# Fitting a minibinder to the sheet of a DUF3168 protein

The binder covers a stretch of β-sheet on its target, a DUF3168 domain-containing protein from Desulfovibrionaceae, along with the N-terminal strand and nearby loops. This surface mixes nonpolar side chains with charged ones and exposed backbone.

Target sequence: MLTLASAVDFETALLRTLREDAGLSALVGNKVFPLAIPAGNYLPCVTFQRLGGRPANTLAGPSGLEEIDLLIDAWARDYHEAKAVAKAVRAAMPPSGPWFSAHLIEDQDLYEDGTNYFRVNMEFKVWFLETE

The starting minibinder, 84 residues long: SFGKIYIVKLERFPDPEDGKEKVIMGVLIEGAKDVTQEEAEEFVEKLIEDIAKKNNLENPNAIMVFDPEKGIIKLLLVFEVKEN

In silico complex, binder last:
């Protein structure tokens, strides 16, 4: 399947992927946020953080391909709910999609003492093709 | 006409979600001057088919950027490795 890249940045592409996925939306609605959970929001939700990126360049110049290290956290007040949200995130992040490619590198189950929230931390490797 | 083709990334990894091995390939094509969108797409589809055949790959997914002003095509390709 050949898809023409749209003129959006990676954050926009990521938000569309996560918020438009039916399985994930059924669990968290549109509660996908950069970095931190906003004050007053209710769990469950998803947060994401771009850790960094590396362009793939040629001797003739930039290729437009970027390799991105991405963290996604699934948050919930119940362990099994956090795991269900995490599973939905992984299903929404397929290696083949219309905006980018991603695969899971590792995950871990965490408990946040200060809030009593359950957290599943997922690290993805992402390949994103810049249009400019 | 189409000029130089560069492989700018090649990575093979097991996909934990379905247990299949996947191949990611980044491709840069330069010198694609005076080429229409349709001609570029036809060339890319044939290139993908050739890559898959030569490397025993299947089920390609491709994202394409074509800049006709610069004569550049950029590809992000994802394949499955054939299981036999």
């Amino acid at each position: 399947m050949l898809t023409l890249a749209s003129a959006v940045d990676f954050e926009t592409a990521l938000l569309r992927t996560l918020r438009e996925d039916a399985g994930l939306s059924a669990l968290v609605g549109n509660k996908v946020f950069p970095l931190a959970i906003p004050a007053g929001n209710y769990l469950p939700c998803v947060t994401f953080q771009r850790l960094g990126g590396r362009p793939a360049n040629t001797l003739a110049g930039p290729s437009g391909l970027e390799e991105i290290d991405l963290l996604i956290d699934a948050w919930a007040r119940d362990y099994h709910e956090a795991k269900a949200v995490a599973k939905a995130v992984r299903a929404a992040m397929p290696p083949s999609g219309p905006w980018f490619s991603a695969h899971l590198i590792e995950d871990q189950d965490l408990y946040e003492d200060g809030t009593n929230y359950f957290r599943v931390n997922m690290e993805f490797k992402v390949w994103f093709l810049e249009t400019e | 006409s189409f000029g130089k083709i560069y492989i700018v990334k090649l990575e093979r990894f097991p996909d934990p979600e379905d247990g299949k091995e996947k191949v990611i390939m980044g491709v840069l094509i330069e010198g694609a001057k005076d080429v229409t969108q349709e001609e570029a797409e036809e060339f890319v589809e044939k290139l993908i088919e050739d890559i898959a055949k030569k490397n025993n790959l299947e089920n390609p997914n491709a994202i394409m950027v074509f800049d006709p002003e610069k004569g550049i095509i950029k590809l992000l390709l994802v394949f499955e490795v054939k299981e036999n």

All structures and binding effects described here are computed estimates that only experiments could confirm. Each mutant is made from the best design so far, the incumbent, and compared with it.

## The second strand and the target's N-terminal edge

What do the binder replacements Ile24Tyr and Glu41Tyr do together? Ile24, on the second strand, rests on the target's Trp127, while Glu41, in the first helix, meets its Leu2.

Result: The modelled interface deteriorates, and the starting design stays. Both tyrosines keep the old contacts, and Tyr24 adds target Ser101 and His103. Binder Lys9 loses target Leu65, so the added bulk may disturb the fit, though neither replacement can be blamed alone.

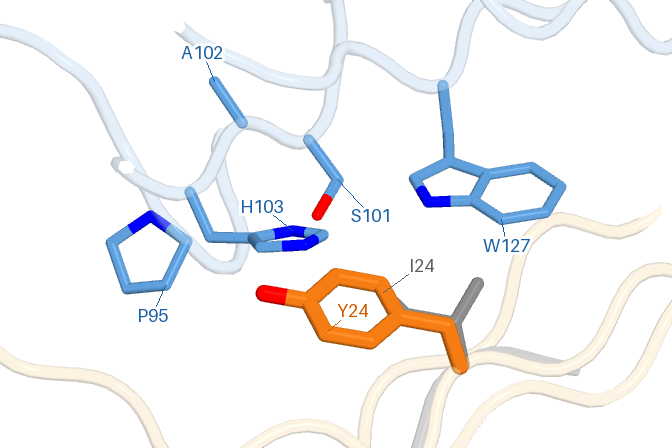
Ile24Tyr, with the old side chain gray and the new one orange, near target Ser101, His103 and Trp127 in blue. In every panel, a dashed line is a polar contact in that particular model; the text goes by what most predictions agree on, which may be fewer bonds.

What follows from Lys22Tyr, where the binder's second-strand lysine only grazes target Pro95?

Result: The modelled interface improves, and this mutant becomes the incumbent. Tyr22 lies against Pro95. Aromatic rings offer a broad face to the ring of proline, which probably explains the gain.

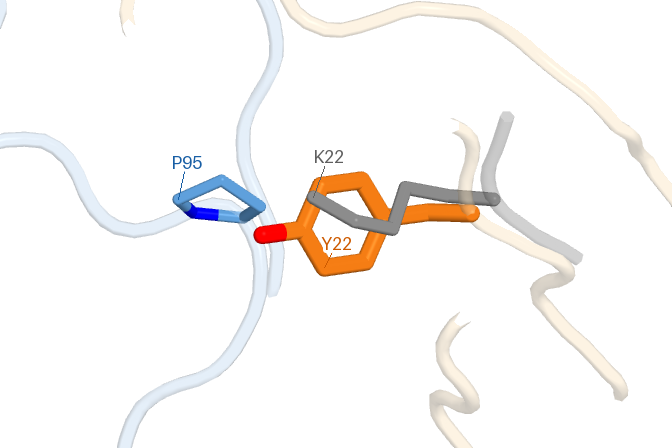
Lys22Tyr beside target Pro95.

How does the binder respond to Pro60Asp with Ala62Val? Its loop residue Pro60 and third-strand Ala62 both form backbone hydrogen bonds with target Met1, and Ala62 also bonds to target Thr3 and touches Leu2.

Result: The pair is dropped because the modelled interface deteriorates. Asp60 bonds to target Ser96 and Val62 retains Leu2 and Thr3, but both bonds to Met1 vanish. Fraying of this strand pairing is a likely cause.

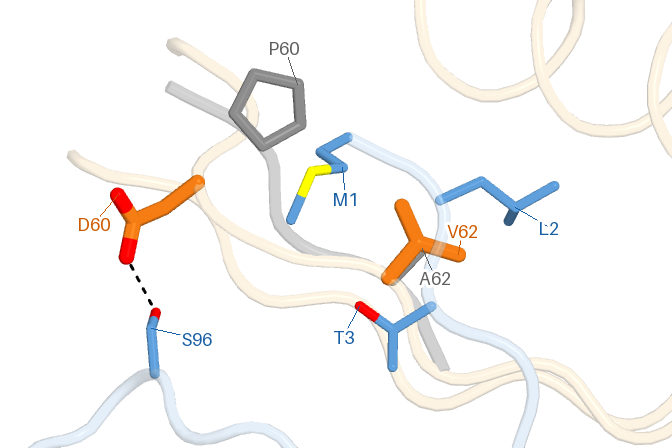
Pro60Asp and Ala62Val with target Met1, Leu2, Thr3 and Ser96.

What about Tyr22Arg with Glu30Val, at second-strand binder positions that touch target Pro95 and Ala60, respectively?

Result: The modelled interface is about the same, so the incumbent keeps Tyr22 and Glu30. Both new side chains retain those partners. Arginine's flat guanidinium group may cover the proline much as a ring does.

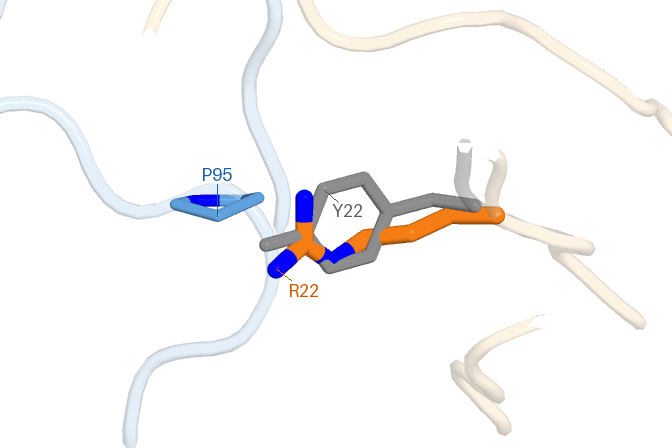
Tyr22Arg next to target Pro95.

## The sheet around target Trp127 and Leu129

What happens with Glu11Gln and Val65His? The binder's first-strand Glu11 touches target Trp127 and forms a salt bridge with Lys125, but lies near the like-charged Glu67. Its third-strand Val65 contacts target Leu129 and Thr131.

Result: Little changes in the modelled interface, and neither replacement is kept. Gln11 stays on Trp127, while His65 holds only Thr131. Removing the charge ends both an attraction and a repulsion, which may cancel.

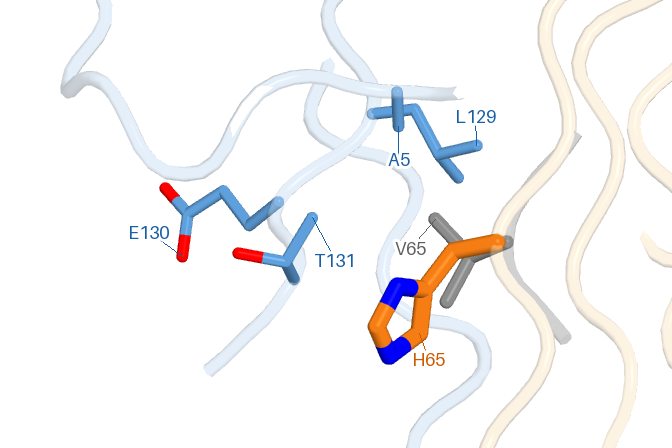
Val65His near target Leu129 and Thr131.

How does a mutant with Glu45Tyr and Ile63Thr fare? The binder's helical Glu45 scarcely reaches target Leu2, while its third-strand Ile63 nestles among target Ala5, Pro98 and Trp99.

Result: The modelled interface deteriorates, leaving the incumbent in place. Tyr45 settles on Leu2. Thr63 keeps Ala5, meets target Leu129 and bonds to the Pro98 backbone, but gives up Trp99. Poorer nonpolar packing may be responsible, although binder Glu11 also loses its salt bridge.

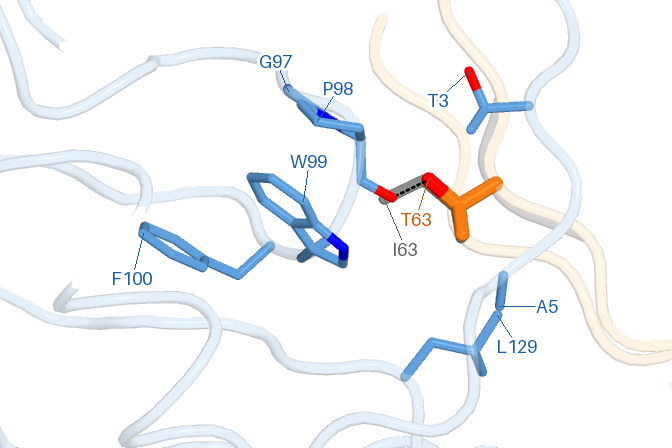
Ile63Thr among target Ala5, Pro98, Trp99 and Leu129.

What comes of combining Ile24Val and Lys74Arg? Binder Ile24 touches target Trp127, and Lys74, on the binder's fourth strand, lies against target Ser63 and Leu129.

Result: Together they improve the modelled interface, and both are carried forward. Val24 contacts target His103 as well as Trp127. Arg74 keeps Ser63 and hydrogen-bonds to the backbone of target Glu130. Either valine's compact fit or arginine's extra hydrogen-bond donors could account for the gain.

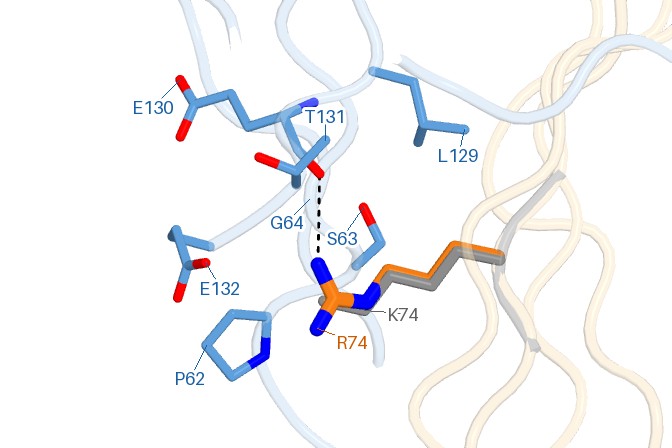
Lys74Arg with target Ser63, Leu129 and Glu130.

What do Lys9Arg and Leu76Tyr bring? The binder's first-strand Lys9 forms a salt bridge with target Glu67 and touches Trp127, while its fourth-strand Leu76 sits on target Trp127 and Leu129.

Result: The modelled interface deteriorates sharply, and the mutant is discarded. The binder can no longer be placed reliably on the target, so there are no contacts to interpret. Tyrosine may be too large for the leucine's space, but the arginine could also contribute.

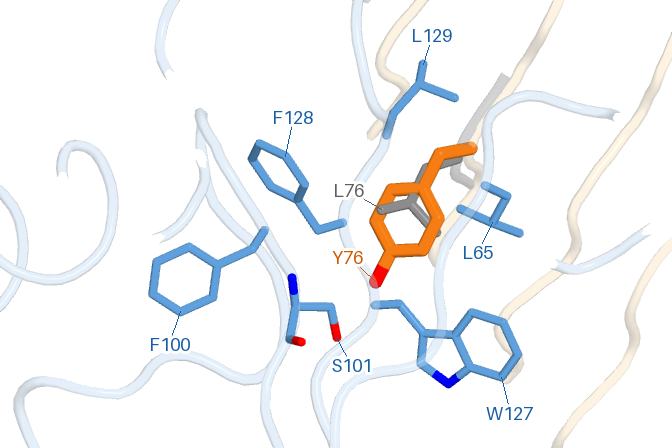
Leu76Tyr with target Trp127 and Leu129 nearby.

What is the effect of Val65Ala, which shortens the binder side chain lying against target Leu129 and Thr131?

Result: The modelled interface holds steady, and Val65 stays. Ala65 only brushes those residues and target Ala5, suggesting that the valine's packing contributes little.

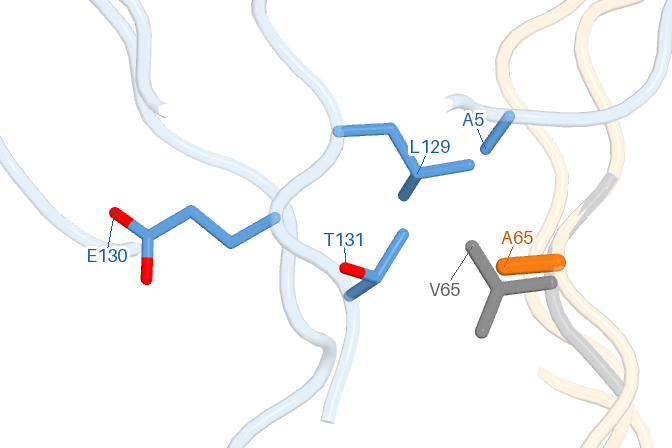
Val65Ala near target Ala5, Leu129 and Thr131.

## The target's Pro95 loop and the binder's first strand

How does Tyr22Met play out, where the binder's tyrosine covers target Pro95?

Result: There is a large deterioration in the modelled interface, so Tyr22 remains. Met22 hardly meets Pro95, binder Asp15 leaves that proline, and binder Glu17 loses its salt bridge to target Arg90. A flexible chain without a flat group seems to support this region poorly.

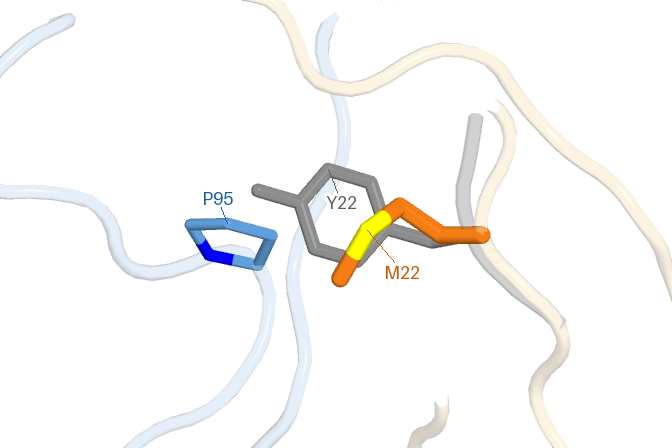
Tyr22Met beside target Pro95.

What does Ile63Asp do at the binder position surrounded by target Ala5, Pro98 and Trp99?

Result: The modelled interface deteriorates greatly, and the incumbent stands. Asp63 makes only glancing contacts. The likely costs are lost packing and the placement of a charge, which favors water, in nonpolar surroundings.

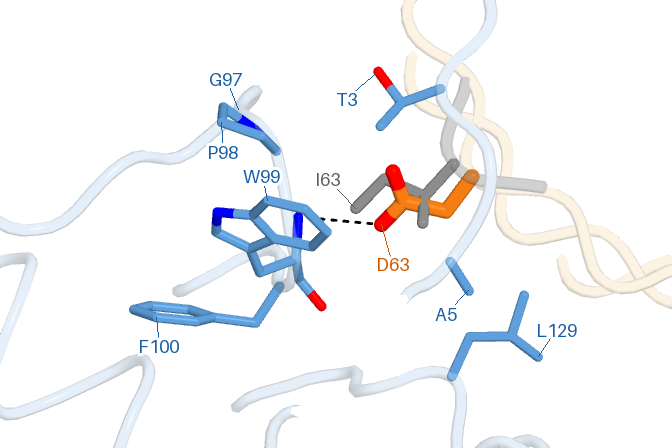
Ile63Asp amid target Pro98, Trp99 and Phe100.

What happens when Lys9Gly removes the binder side chain that pairs with target Glu67 and leans on Trp127?

Result: Glycine is not kept, as the modelled interface deteriorates. The salt bridge is gone, Trp127 is almost out of reach, and binder Tyr6 and Val8 lose target Ala60 and Ala56, respectively. Glycine's flexibility may loosen the strand in addition to removing packing.

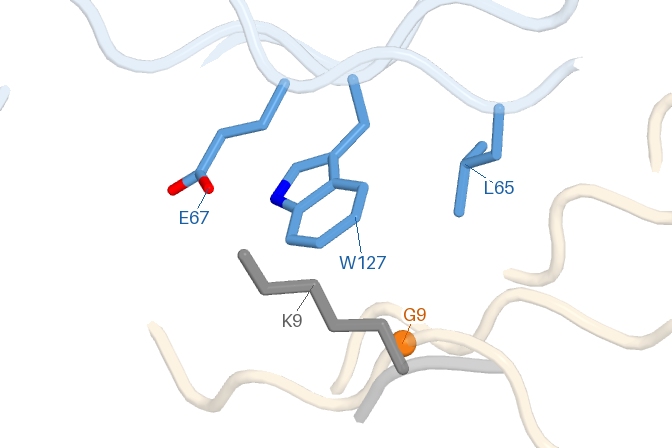
Lys9Gly with target Leu65, Glu67 and Trp127.

And Ile63Thr on its own, replacing the binder isoleucine that contacts target Ala5, Pro98 and Trp99?

Result: The modelled interface deteriorates severely, and Ile63 is retained. Thr63 again touches target Ala5 and Leu129 and bonds to the Pro98 backbone. This time the loss belongs to threonine alone, whose hydrogen bond apparently cannot make up for a larger nonpolar side chain.

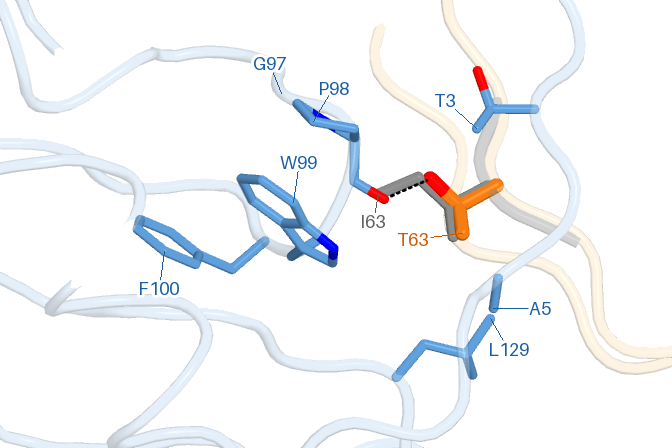
Ile63Thr facing target Ala5, Pro98, Trp99 and Leu129.

How does Lys9Ala compare with the incumbent, whose lysine reaches target Glu67 and Trp127?

Result: The modelled interface is essentially unchanged, and Lys9 stays. Ala9 has no salt bridge but still rests on Trp127, while binder Glu11 gains hydrogen bonds to target His103 and Trp127. Set beside glycine, this suggests that packing or strand stability matters more here than charge.

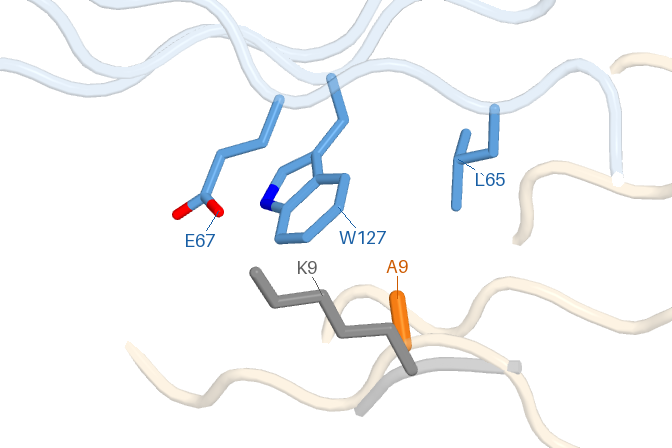
Lys9Ala near target Glu67 and Trp127.

What do the first-strand replacements Tyr6Glu and Leu10Gln produce? Binder Tyr6 contacts target Ala60, and binder Leu10 only skims target Trp127.

Result: The modelled interface improves, making this mutant the incumbent. Glu6 lies against target Thr58, while Gln10 remains marginal to Trp127. The contacts do not explain the gain, and neither replacement can be credited separately.

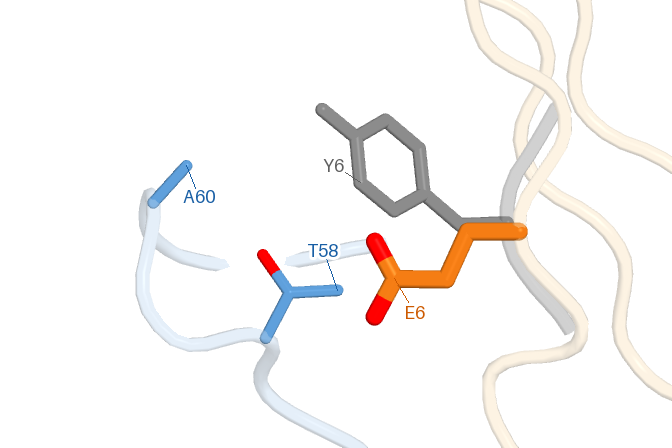
Tyr6Glu beside target Thr58 and Ala60.

## The binder's third and fourth strands

What if Val65Ala is paired with Val78Thr? Binder Val65 touches target Leu129 and Thr131, and Val78, on the binder's fourth strand, meets target Ser96.

Result: The modelled interface stays about level, and the pair is not adopted. Ala65 again makes only faint contacts, while Thr78 touches target Pro95 and hydrogen-bonds to Ser101. Each change may be neutral, or the two may offset one another.

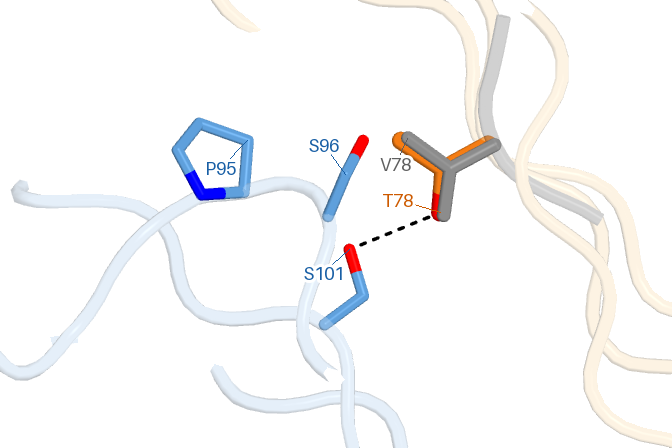
Val78Thr with target Pro95, Ser96 and Ser101.

What does Val78Thr do alone, in place of the binder valine against target Ser96?

Result: No appreciable change appears in the modelled interface, and Val78 remains. Thr78 again reaches target Pro95 and bonds to Ser101, while binder Asp15 loses Pro95. The new bond may simply repay the cost of taking a hydroxyl out of water.

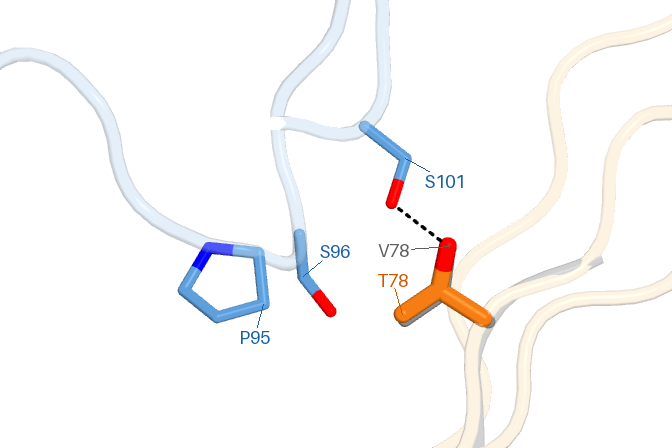
Val78Thr near target Pro95 and Ser101.

## The whole interface

The best design carries Tyr6Glu, Leu10Gln, Lys22Tyr, Ile24Val and Lys74Arg. Its modelled interface improves greatly on the starting one and is predicted with confidence.

Final sequence: SFGKIEIVKQERFPDPEDGKEYVVMGVLIEGAKDVTQEEAEEFVEKLIEDIAKKNNLENPNAIMVFDPEKGIIRLLLVFEVKEN

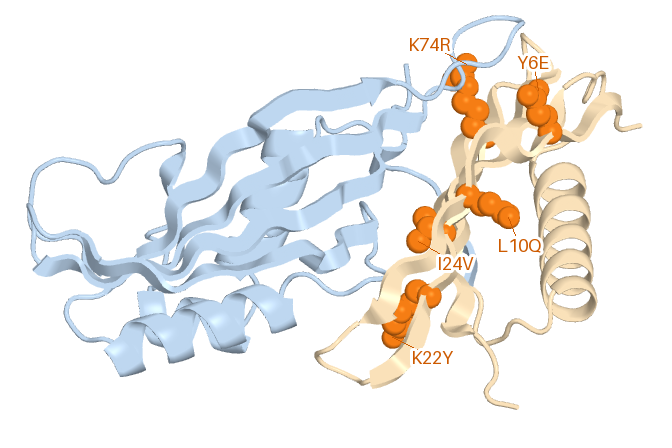
The final complex, with the target pale blue, the binder pale orange and side chains that differ from the start as orange spheres.

The predictions favor a binder that holds the target's Pro95 loop at two points. Binder position 63 needs a substantial nonpolar side chain such as isoleucine against target Ala5, Pro98 and Trp99. Position 22 favors a flat group on Pro95, with tyrosine the best supported and arginine tolerated in a paired mutant. Beside these, the binder's backbone at positions 60, 62 and 64 pairs with target Met1, Thr3 and Ala5.

Across the sheet, the favored design places the binder's Val24 and Leu76 on target Trp127. Its Arg74, which arrived with Val24, bonds to target backbone, at Ser63 in the final model. Polar residues at binder positions 6 and 10 are favored as a pair. There is latitude elsewhere, as binder positions 9 and 65 accept alanine and 78 accepts threonine.

The predictions argue against aspartate or threonine at binder position 63, methionine or lysine at 22, and glycine at 9. Less certainly, because the evidence comes from paired replacements, they also discourage tyrosine at 24 or 76 and changes that break the backbone pairing with target Met1.